The binder covered a patch of helix, strand and loop on a GIY-YIG nuclease family protein from Thiolapillus sp., where charged side chains lay beside aromatic and aliphatic ones. The structures and outcomes described here are unverified predictions from a model, not measurements.

Target sequence: MSLLYHPSTIRVRKIILSNWSLLQARTEVAKIFSRPPLIAYKRDTNIRDMLVRSKLRQPATRTPGTTPCNQEKCKTCPFICTNVSIKGPKSKMNITKQFNCQTYNIVYVIHCTKCAKLYIGETGRTLDTRFKEHLADIKHHRDKPVANHFNQAGHSIHNIRVKGLWLLFTDNASDRKDMESHLIDKLGSRRPGGINENYCFTVLSS

Starting binder, a 114-residue nanobody: QVQLVESGGGLVQAEGSLRLSCLVSGDISSIYFLGWYRQAPGKQREFVARIFDTGLIKYADSVRGRFTISKDNSKKTLYLQMGSLQPEDTAVYYCRLEDEGYYWGQGTQVTVSS

The predicted pose of the binder on its target:
């Protein structure tokens, strides 16, 4: 049966199996730091908050990048990319912060495995909640940058991957949106080299 | 690992000027922002200004044109030059670093008397 030998099926199974032990270790780590406790946000004005956060940020004991959350029926897990390297048209960066599908208050990146283009977005909700909106936009053919890209000829939802890019520890939309704009500019994810819209777009092409 | 130490606060007359400094000790990541935030008595902490690793600068609307943020990479110091100070600028001013970690200074009191 040629269907048993389909390369995409083997590749997906291999990715899931190779990440299984890392997912178990990241489950323990994700419970510790998927986000700071809400109580800590209210005390960020004193030295004790500083010392507590410094201890939680000990280097070399955490696995950077994005891991699947392994919650039952999470629709985002199959699309998670664990690679910590990201390259855009203008620069590259390594992802040093830690995420899973349930991490919130983040800047994230969607990349296309077909053409390597990037979309950078932000959310105050979980990665899972926001990413499912992108999938719904694709399914319903909505006029949105991500949906337009993955619904074009030669593309499909099999080409979409997602990972966290930056985790903000304060729940401040201004900080998050400024970081999103900074990373869009730094990586060069605006059209035509990426999927993000231009703010000052002047060209109507045929 | 990373520590932030503010200095330069004090008492100043309305329309006066003050310069805050924040010494950054330790190693910081290549992607970051440094910023100033303030908290007046009985109010929530609010954003004042930030500067990114690339030198991109953002200001709150309430301070635009009066305050200037800058950094000196060789001295590892962030500055806030505050001009045309008003009593409403009275607050504790905090230095913040956001990189791999997230850090606050202890704050420095600025009091603007009329």
């Amino acid at each position: 049966m040629s269907l048993l030998y389909h390369p995409s099926t083997i590749r997906v199974r291999k990715i899931i199996l190779s990440n299984w032990s890392l997912l178990q270790a990241r489950t323990e780590v994700a419970k510790i730091f998927s986000r700071p406790p809400l109580i800590a946000y209210k005390r960020d004005t004193n030295i004790r908050d500083m010392l507590v956060r410094s201890k939680l940020r000990q280097p070399a004991t955490r696995t950077p990048g994005t891991t699947p959350c392994n919650q039952e029926k999470c629709k985002t897990c199959p699309f998670i990319c664990t690679n910590v390297s990201i390259k855009g048209p203008k620069s590259k960066m390594n992802i040093t912060k830690q995420f899973n599908c349930q991490t919130y208050n983040i800047v994230y990146v969607i990349h296309c495995t077909k053409c390597a283009k990037l979309y950078i977005g932000e959310t105050g909700r979980t990665l899972d909640t926001r990413f499912k909106e992108h999938l719904a936009d694709i399914k319903h053919h909505r006029d949105k940058p991500v949906a337009n890209h993955f619904n074009q000829a030669g593309h499909s939802i099999h080409n979409i991957r997602v990972k966290g890019l930056w985790l903000l520890f304060t729940d401040n939309a201004s900080d998050r949106k400024d970081m999103e704009s900074h990373l869009i500019d730094k990586l060069g994810s605006r059209r035509p080299g990426g999927i993000n819209e231009n703010y000052c777009f002047t060209v109507l092409s045929s | 690992q990373v520590q932030l130490v503010e200095s330069g606060g004090g008492l100043v007359q309305a329309e006066g000027s003050l310069r805050l400094s924040c010494l950054v000790s330790g190693d910081i990541s290549s992607i970051y922002f440094l910023g100033w935030y303030r908290q007046a008595p009985g109010k929530q902490r609010e954003f004042v200004a930030r500067i990114f690793d690339t030198g991109l600068i953002k200001y709150a609307d309430s301070v635009r044109g009066r305050f200037t943020i800058s950094k000196d990479n060789s001295k590892k110091t962030l500055y806030l030059q505050m001009g045309s100070l008003q009593p409403e600028d009275t607050a504790v001013y905090y230095c913040r670093l956001e990189d791999e970690g997230y850090y606050w200074g202890q704050g420095t009191q600025v009091t603007v008397s009329s």

Residues are numbered sequentially along each chain, not by an antibody scheme. The nanobody's CDR1 and CDR2 loops faced the target's helical residues Asp175, Asp178, Met179, His182 and Lys186, with CDR1 also reaching Met93 and Trp166. CDR3 met the target's loop residues Thr96, Lys97, Phe169 and Thr170. Each trial mutated the incumbent, the best design so far.

## Trial 1: positions 58 and 101

Lys58Gly removed a CDR2 side chain that lay against the target's Asp178, while Gly101Asn changed a CDR3 residue with no steady contact. In this variant, the predicted interaction was greatly weakened. The model found no reliable pose. Losing a positive charge near an acidic surface may have mattered, as may losing glycine's flexibility.

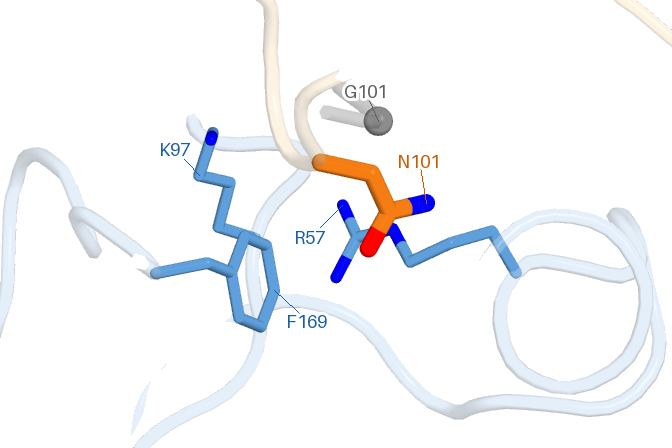
Gly101Asn near the target's Lys97 and Phe169, with the old side chain gray, the new one orange and target residues blue. Throughout, dashed lines are the polar contacts of just the one model drawn; the discussion ignores those that don't recur across predictions.

## Trial 2: positions 98 and 99

Glu98Asp shortened a CDR3 residue that formed a salt bridge with the target's Lys97. Asp99Ser changed its neighbor, whose backbone hydrogen-bonded to the same lysine. Predicted binding deteriorated sharply versus the incumbent. The variant could not be placed with confidence, perhaps because one acid lost reach as the other lost its charge.

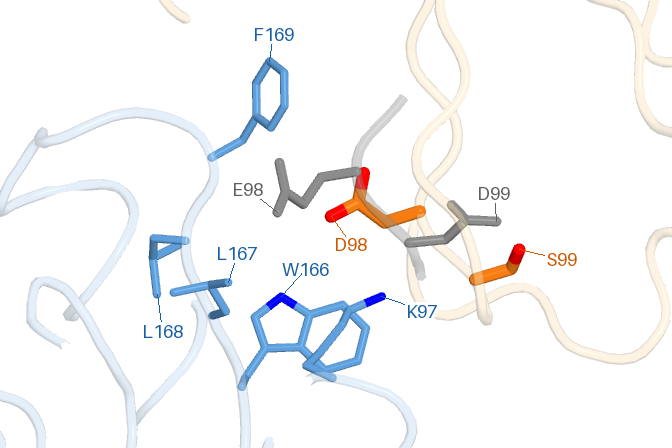
Glu98Asp and Asp99Ser near the target's Lys97, Trp166 and Phe169.

## Trial 3: positions 96 and 102

Arg96Lys and Tyr102Gln both altered CDR3. The arginine had hydrogen-bonded to the target's Thr170 and paired with Asp175, and the tyrosine had rested on Phe169 and Thr170. With both introduced, binding was expected to weaken greatly. No dependable pose emerged. Lysine keeps the charge but may bridge two partners less well than arginine's branched tip, though its effect was not isolated.

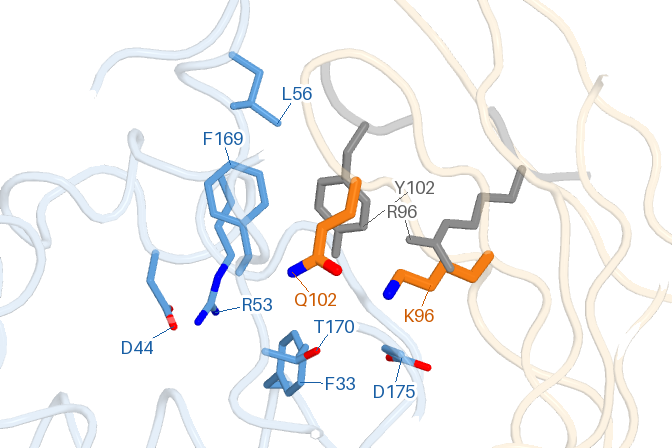
Arg96Lys and Tyr102Gln near the target's Phe169, Thr170 and Asp175.

## Trial 4: positions 52 and 98

Phe52Ser removed a CDR2 ring that covered the target's Asp178, Met179 and His182, and Glu98Tyr replaced the acid paired with Lys97. The result was likely a poorer binder than the incumbent.

Ser52 touched only His182, while Tyr98 settled against Leu168 and Met179. The pose shifted, and the binder's Tyr37 and Arg50 lost their bonds to the target's Asp175. New packing, including some by the binder's Ile31 and Phe33, apparently did not make up for these losses.

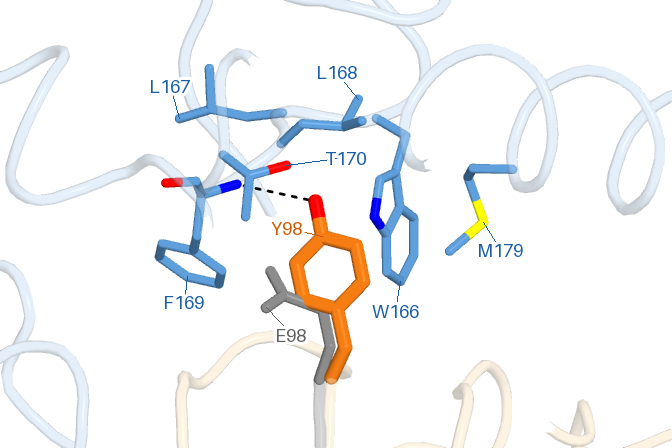
Glu98Tyr near the target's Leu168, Phe169 and Met179.

## Trial 5: positions 54, 56 and 102

Thr54Ser and Leu56Ser trimmed two CDR2 residues, the first packed against the target's His182 and the second only grazing it. Tyr102Asp replaced the ring on Phe169 and Thr170. In this variant, the predicted interaction was strengthened, and all three mutations were carried forward.

Ser54 merely brushed His182, Ser56 made no steady contact, and Asp102 kept only Phe169. In the shifted pose, the binder's Glu98 gained a hydrogen bond to the target's Trp166. Smaller side chains may have let the binder settle differently.

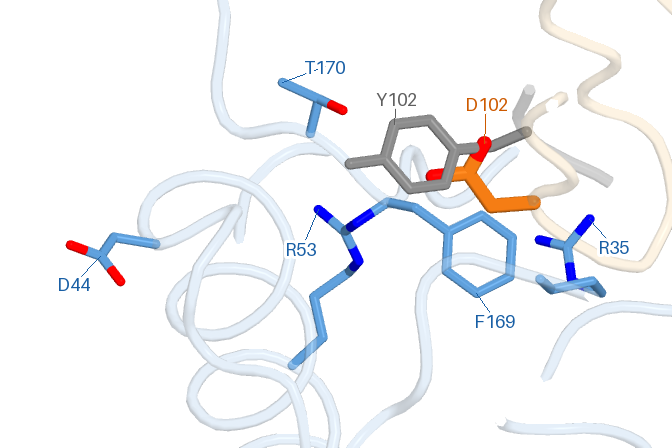
Tyr102Asp near the target's Phe169 and Thr170.

## Trial 6: positions 30 and 53

Ser30Asp changed a CDR1 residue with no steady contact. Asp53Glu lengthened a CDR2 acid that hydrogen-bonded to the target's His182 and formed a salt bridge with Lys186. Predicted binding improved over the incumbent, and both mutations were kept.

The pose moved, but Glu53 retained both partners and Asp30 remained unengaged. Extra reach may have eased the geometry, although the contacts alone did not explain the gain.

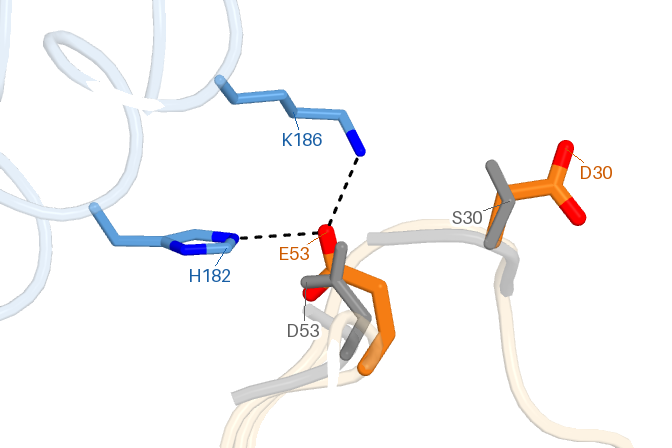
Asp53Glu and Ser30Asp, with the target's His182 and Lys186.

## Trial 7: positions 31 and 99

Ile31Leu reshaped a CDR1 side chain nestled against the target's Met93, Trp166 and Lys186. Asp99Ser again changed the residue whose backbone bound Lys97. With these mutations, binding was expected to stay about the same, so the incumbent remained.

Leu31 packed against Trp166 and Leu183, and the binder's Glu98 lost its bond to Trp166 as the pose shifted. Ser99 kept the Lys97 bond, plausibly because a backbone contact needs no particular side chain.

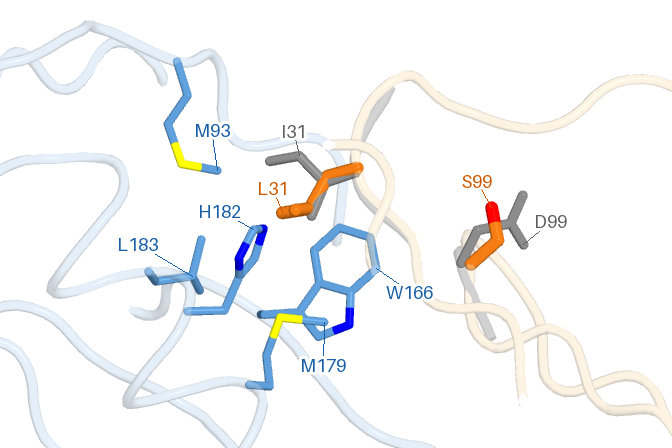
Ile31Leu and Asp99Ser, with the target's Met93, Trp166 and Leu183.

## Trial 8: positions 52, 100 and 101

Phe52Leu replaced the ring on the target's helix. In CDR3, Glu100Val removed an acid hydrogen-bonded to the target's Thr96, and Gly101Tyr added bulk where glycine had skimmed Phe169. This was likely a far poorer binder than the incumbent. It had no convincing pose. Reduced packing, a lost polar group or a crowded loop could each have contributed.

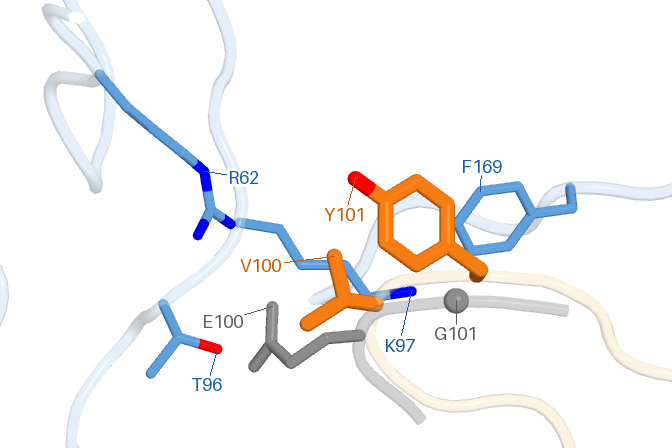
Glu100Val and Gly101Tyr near the target's Thr96, Lys97 and Phe169.

## Trial 9: positions 99 and 100

Asp99Ser and Glu100Asp changed adjacent CDR3 residues that hydrogen-bonded to the target's Lys97 and Thr96, respectively. In this variant, the predicted interaction was much weaker. The model could not settle on a pose. Since Ser99 had been tolerated in trial 7, the trouble may have come from Asp100 or from the combination.

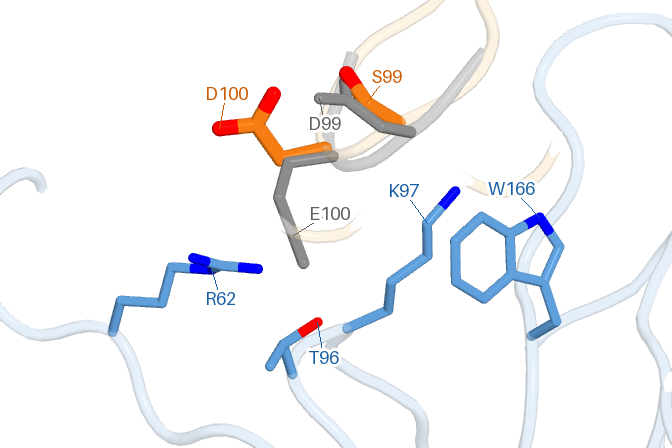
Asp99Ser and Glu100Asp near the target's Thr96 and Lys97.

## Trial 10: positions 33 and 100

Phe33Val shrank a CDR1 residue lying against the target's Met179, and Glu100Asp again shortened the acid bound to Thr96. Predicted binding improved, making this variant the incumbent.

Asp100 kept its hydrogen bond. Val33 only grazed Met179, and in the shifted pose the binder's framework Tyr37 lost its bond to the target's Asp175, so the contacts offered no clear explanation. Asp100 was evidently acceptable here, suggesting that its setting, including the neighboring Asp99, mattered.

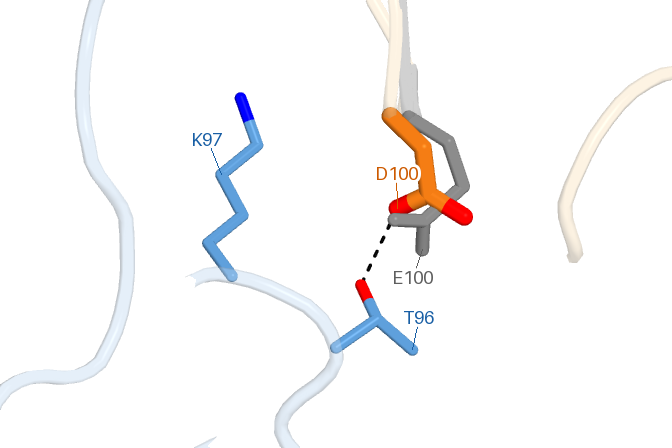
Glu100Asp beside the target's Thr96 and Lys97.

## Trial 11: positions 54, 100 and 102

Ser54Thr, Asp100Glu and Asp102Tyr restored three starting residues. The outgoing side chains had brushed the target's His182, hydrogen-bonded to Thr96 and packed against Phe169, respectively. With these reversions, binding was expected to weaken, and they were dropped.

All three larger residues made more contact, and the binder's Tyr37 regained Asp175. However, the pose shifted and the binder's Arg96 lost its hydrogen bond to the target's Thr170. Added bulk may have displaced a more valuable interaction.

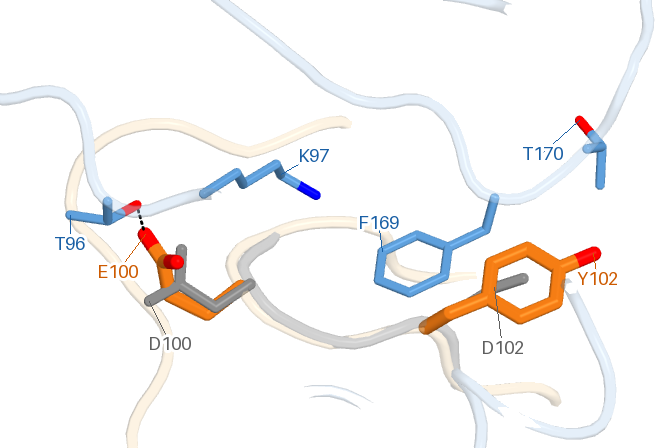
Asp100Glu and Asp102Tyr near the target's Thr96, Phe169 and Thr170.

## Trial 12: positions 31, 55 and 57

Ile31Leu revisited the residue against the target's Met93, Trp166 and Lys186, while Gly55Asp and Ile57Thr changed CDR2 positions without steady contacts. The variant was likely on par with the incumbent and was not adopted.

Leu31 exchanged Lys186 for Leu183, and both CDR2 residues stayed clear. The binder's Glu98 lost its packing against the target's Phe169 as the pose moved. This largely hydrophobic site seemed to accept either isomer.

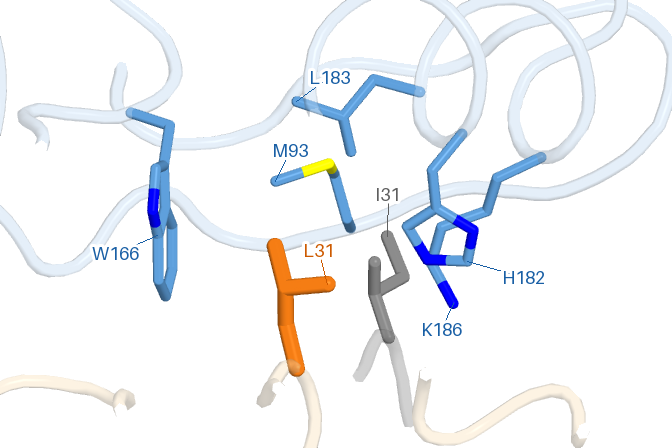
Ile31Leu among the target's Met93, Trp166, Leu183 and Lys186.

## Trial 13: positions 54 and 101

Ser54Lys put a positive charge where serine had grazed the target's His182, and Gly101Ala added a methyl group beside Phe169. In this variant, the predicted interaction was weakened.

In a shifted pose, Lys54 packed against His182 but came close to the target's Lys186, making repulsion a plausible cause. Ala101 still only skimmed Phe169, though it may have stiffened the loop.

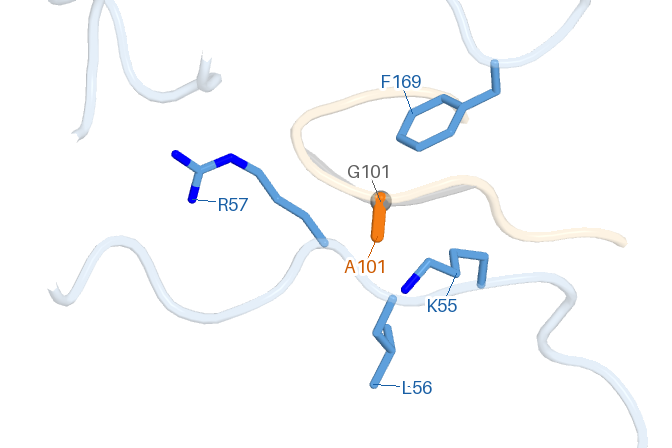
Gly101Ala near the target's Arg57 and Phe169.

## Trial 14: positions 52 and 100

Phe52Leu again replaced the ring spanning the target's Asp178, Met179 and His182, and Asp100Ala removed the acid bound to Thr96. Predicted binding deteriorated sharply versus the incumbent.

Leu52 reached only His182, and Ala100 lost the hydrogen bond. As the pose shifted, the binder's Lys58 left the target's Asp178 for Ser174 and Asp175, while the binder's Arg50 lost Asp175. Both contact regions appeared to have loosened.

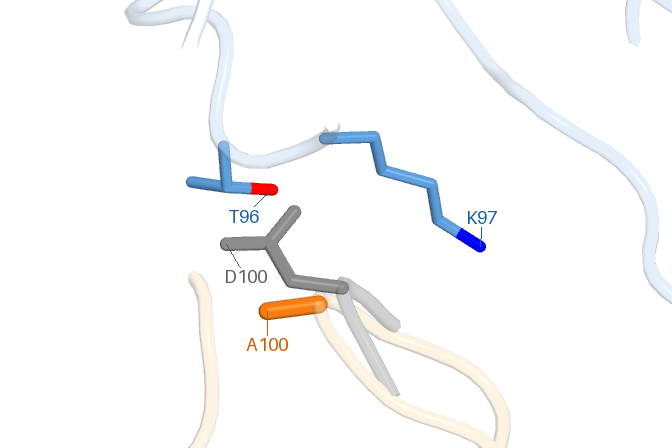
Asp100Ala beside the target's Thr96 and Lys97.

## Trial 15: positions 31 and 52

Ile31Leu changed the residue against the target's Met93, Trp166 and Lys186, and Phe52Arg made the helix-facing ring a charged chain. With both introduced, binding was expected to weaken greatly.

Leu31 packed as in trial 12. Arg52 formed a salt bridge with Asp178 and touched Met179 and His182, but the pose shifted and the binder's Lys58 again took Arg50's place on the target's Asp175. Because Leu31 had twice been tolerated, Arg52 was the likelier cause, perhaps by competing with the neighboring positive charges.

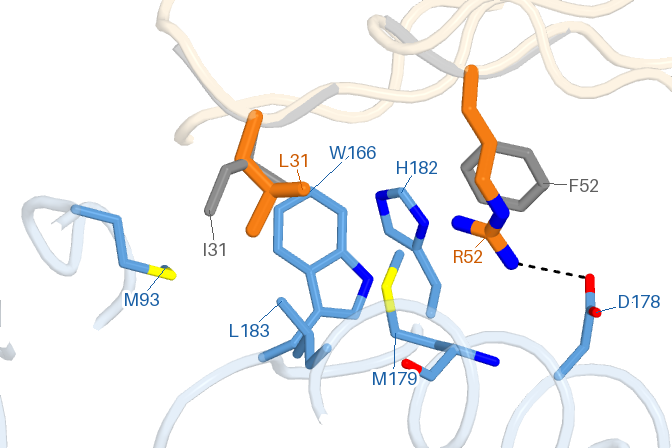
Ile31Leu and Phe52Arg near the target's Trp166, Asp178, Met179 and His182.

## What the predictions favored

The best design came from trial 10 and carried Ser30Asp, Phe33Val, Asp53Glu, Thr54Ser, Leu56Ser, Glu100Asp and Tyr102Asp. It had a confidently modelled interface and was predicted to bind far better than the start.

Final binder: QVQLVESGGGLVQAEGSLRLSCLVSGDISDIYVLGWYRQAPGKQREFVARIFESGSIKYADSVRGRFTISKDNSKKTLYLQMGSLQPEDTAVYYCRLEDDGDYWGQGTQVTVSS

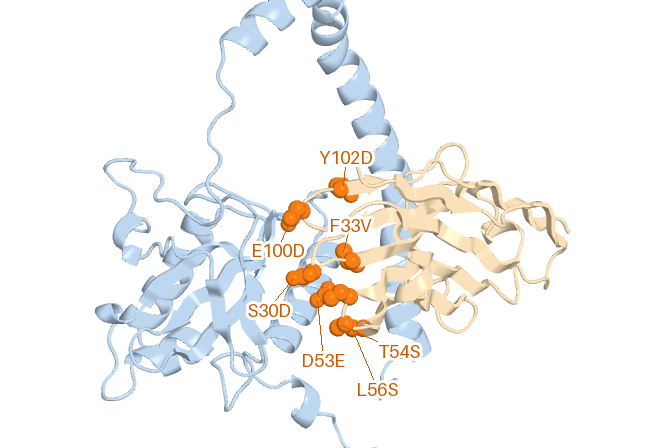
The final complex, with the target pale blue, the binder pale orange and side chains that differ from the start as orange spheres.

Against the target's helix, the predictions favored phenylalanine at binder position 52, with Arg50, Lys58 and Arg96 meeting the target's Asp175 and Asp178. They also favored an acid at 53 for His182 and Lys186, and isoleucine or leucine at 31 against Trp166. In CDR3, the favored arrangement had Glu98 on the target's Trp166 and Phe169, the backbone of 99 on Lys97, and an acid at 100 on Thr96. Smaller residues at binder positions 33, 54, 56 and 102 accompanied gains, although no mutation was tested alone.

The predictions argued against replacing the binder's Phe52 or Gly101, pairing Ser99 with a shortened neighboring acid, or placing a positive charge near the target's Lys186. Extra contacts were not favored when they came at the expense of the bonds made by the binder's Arg50 or Arg96.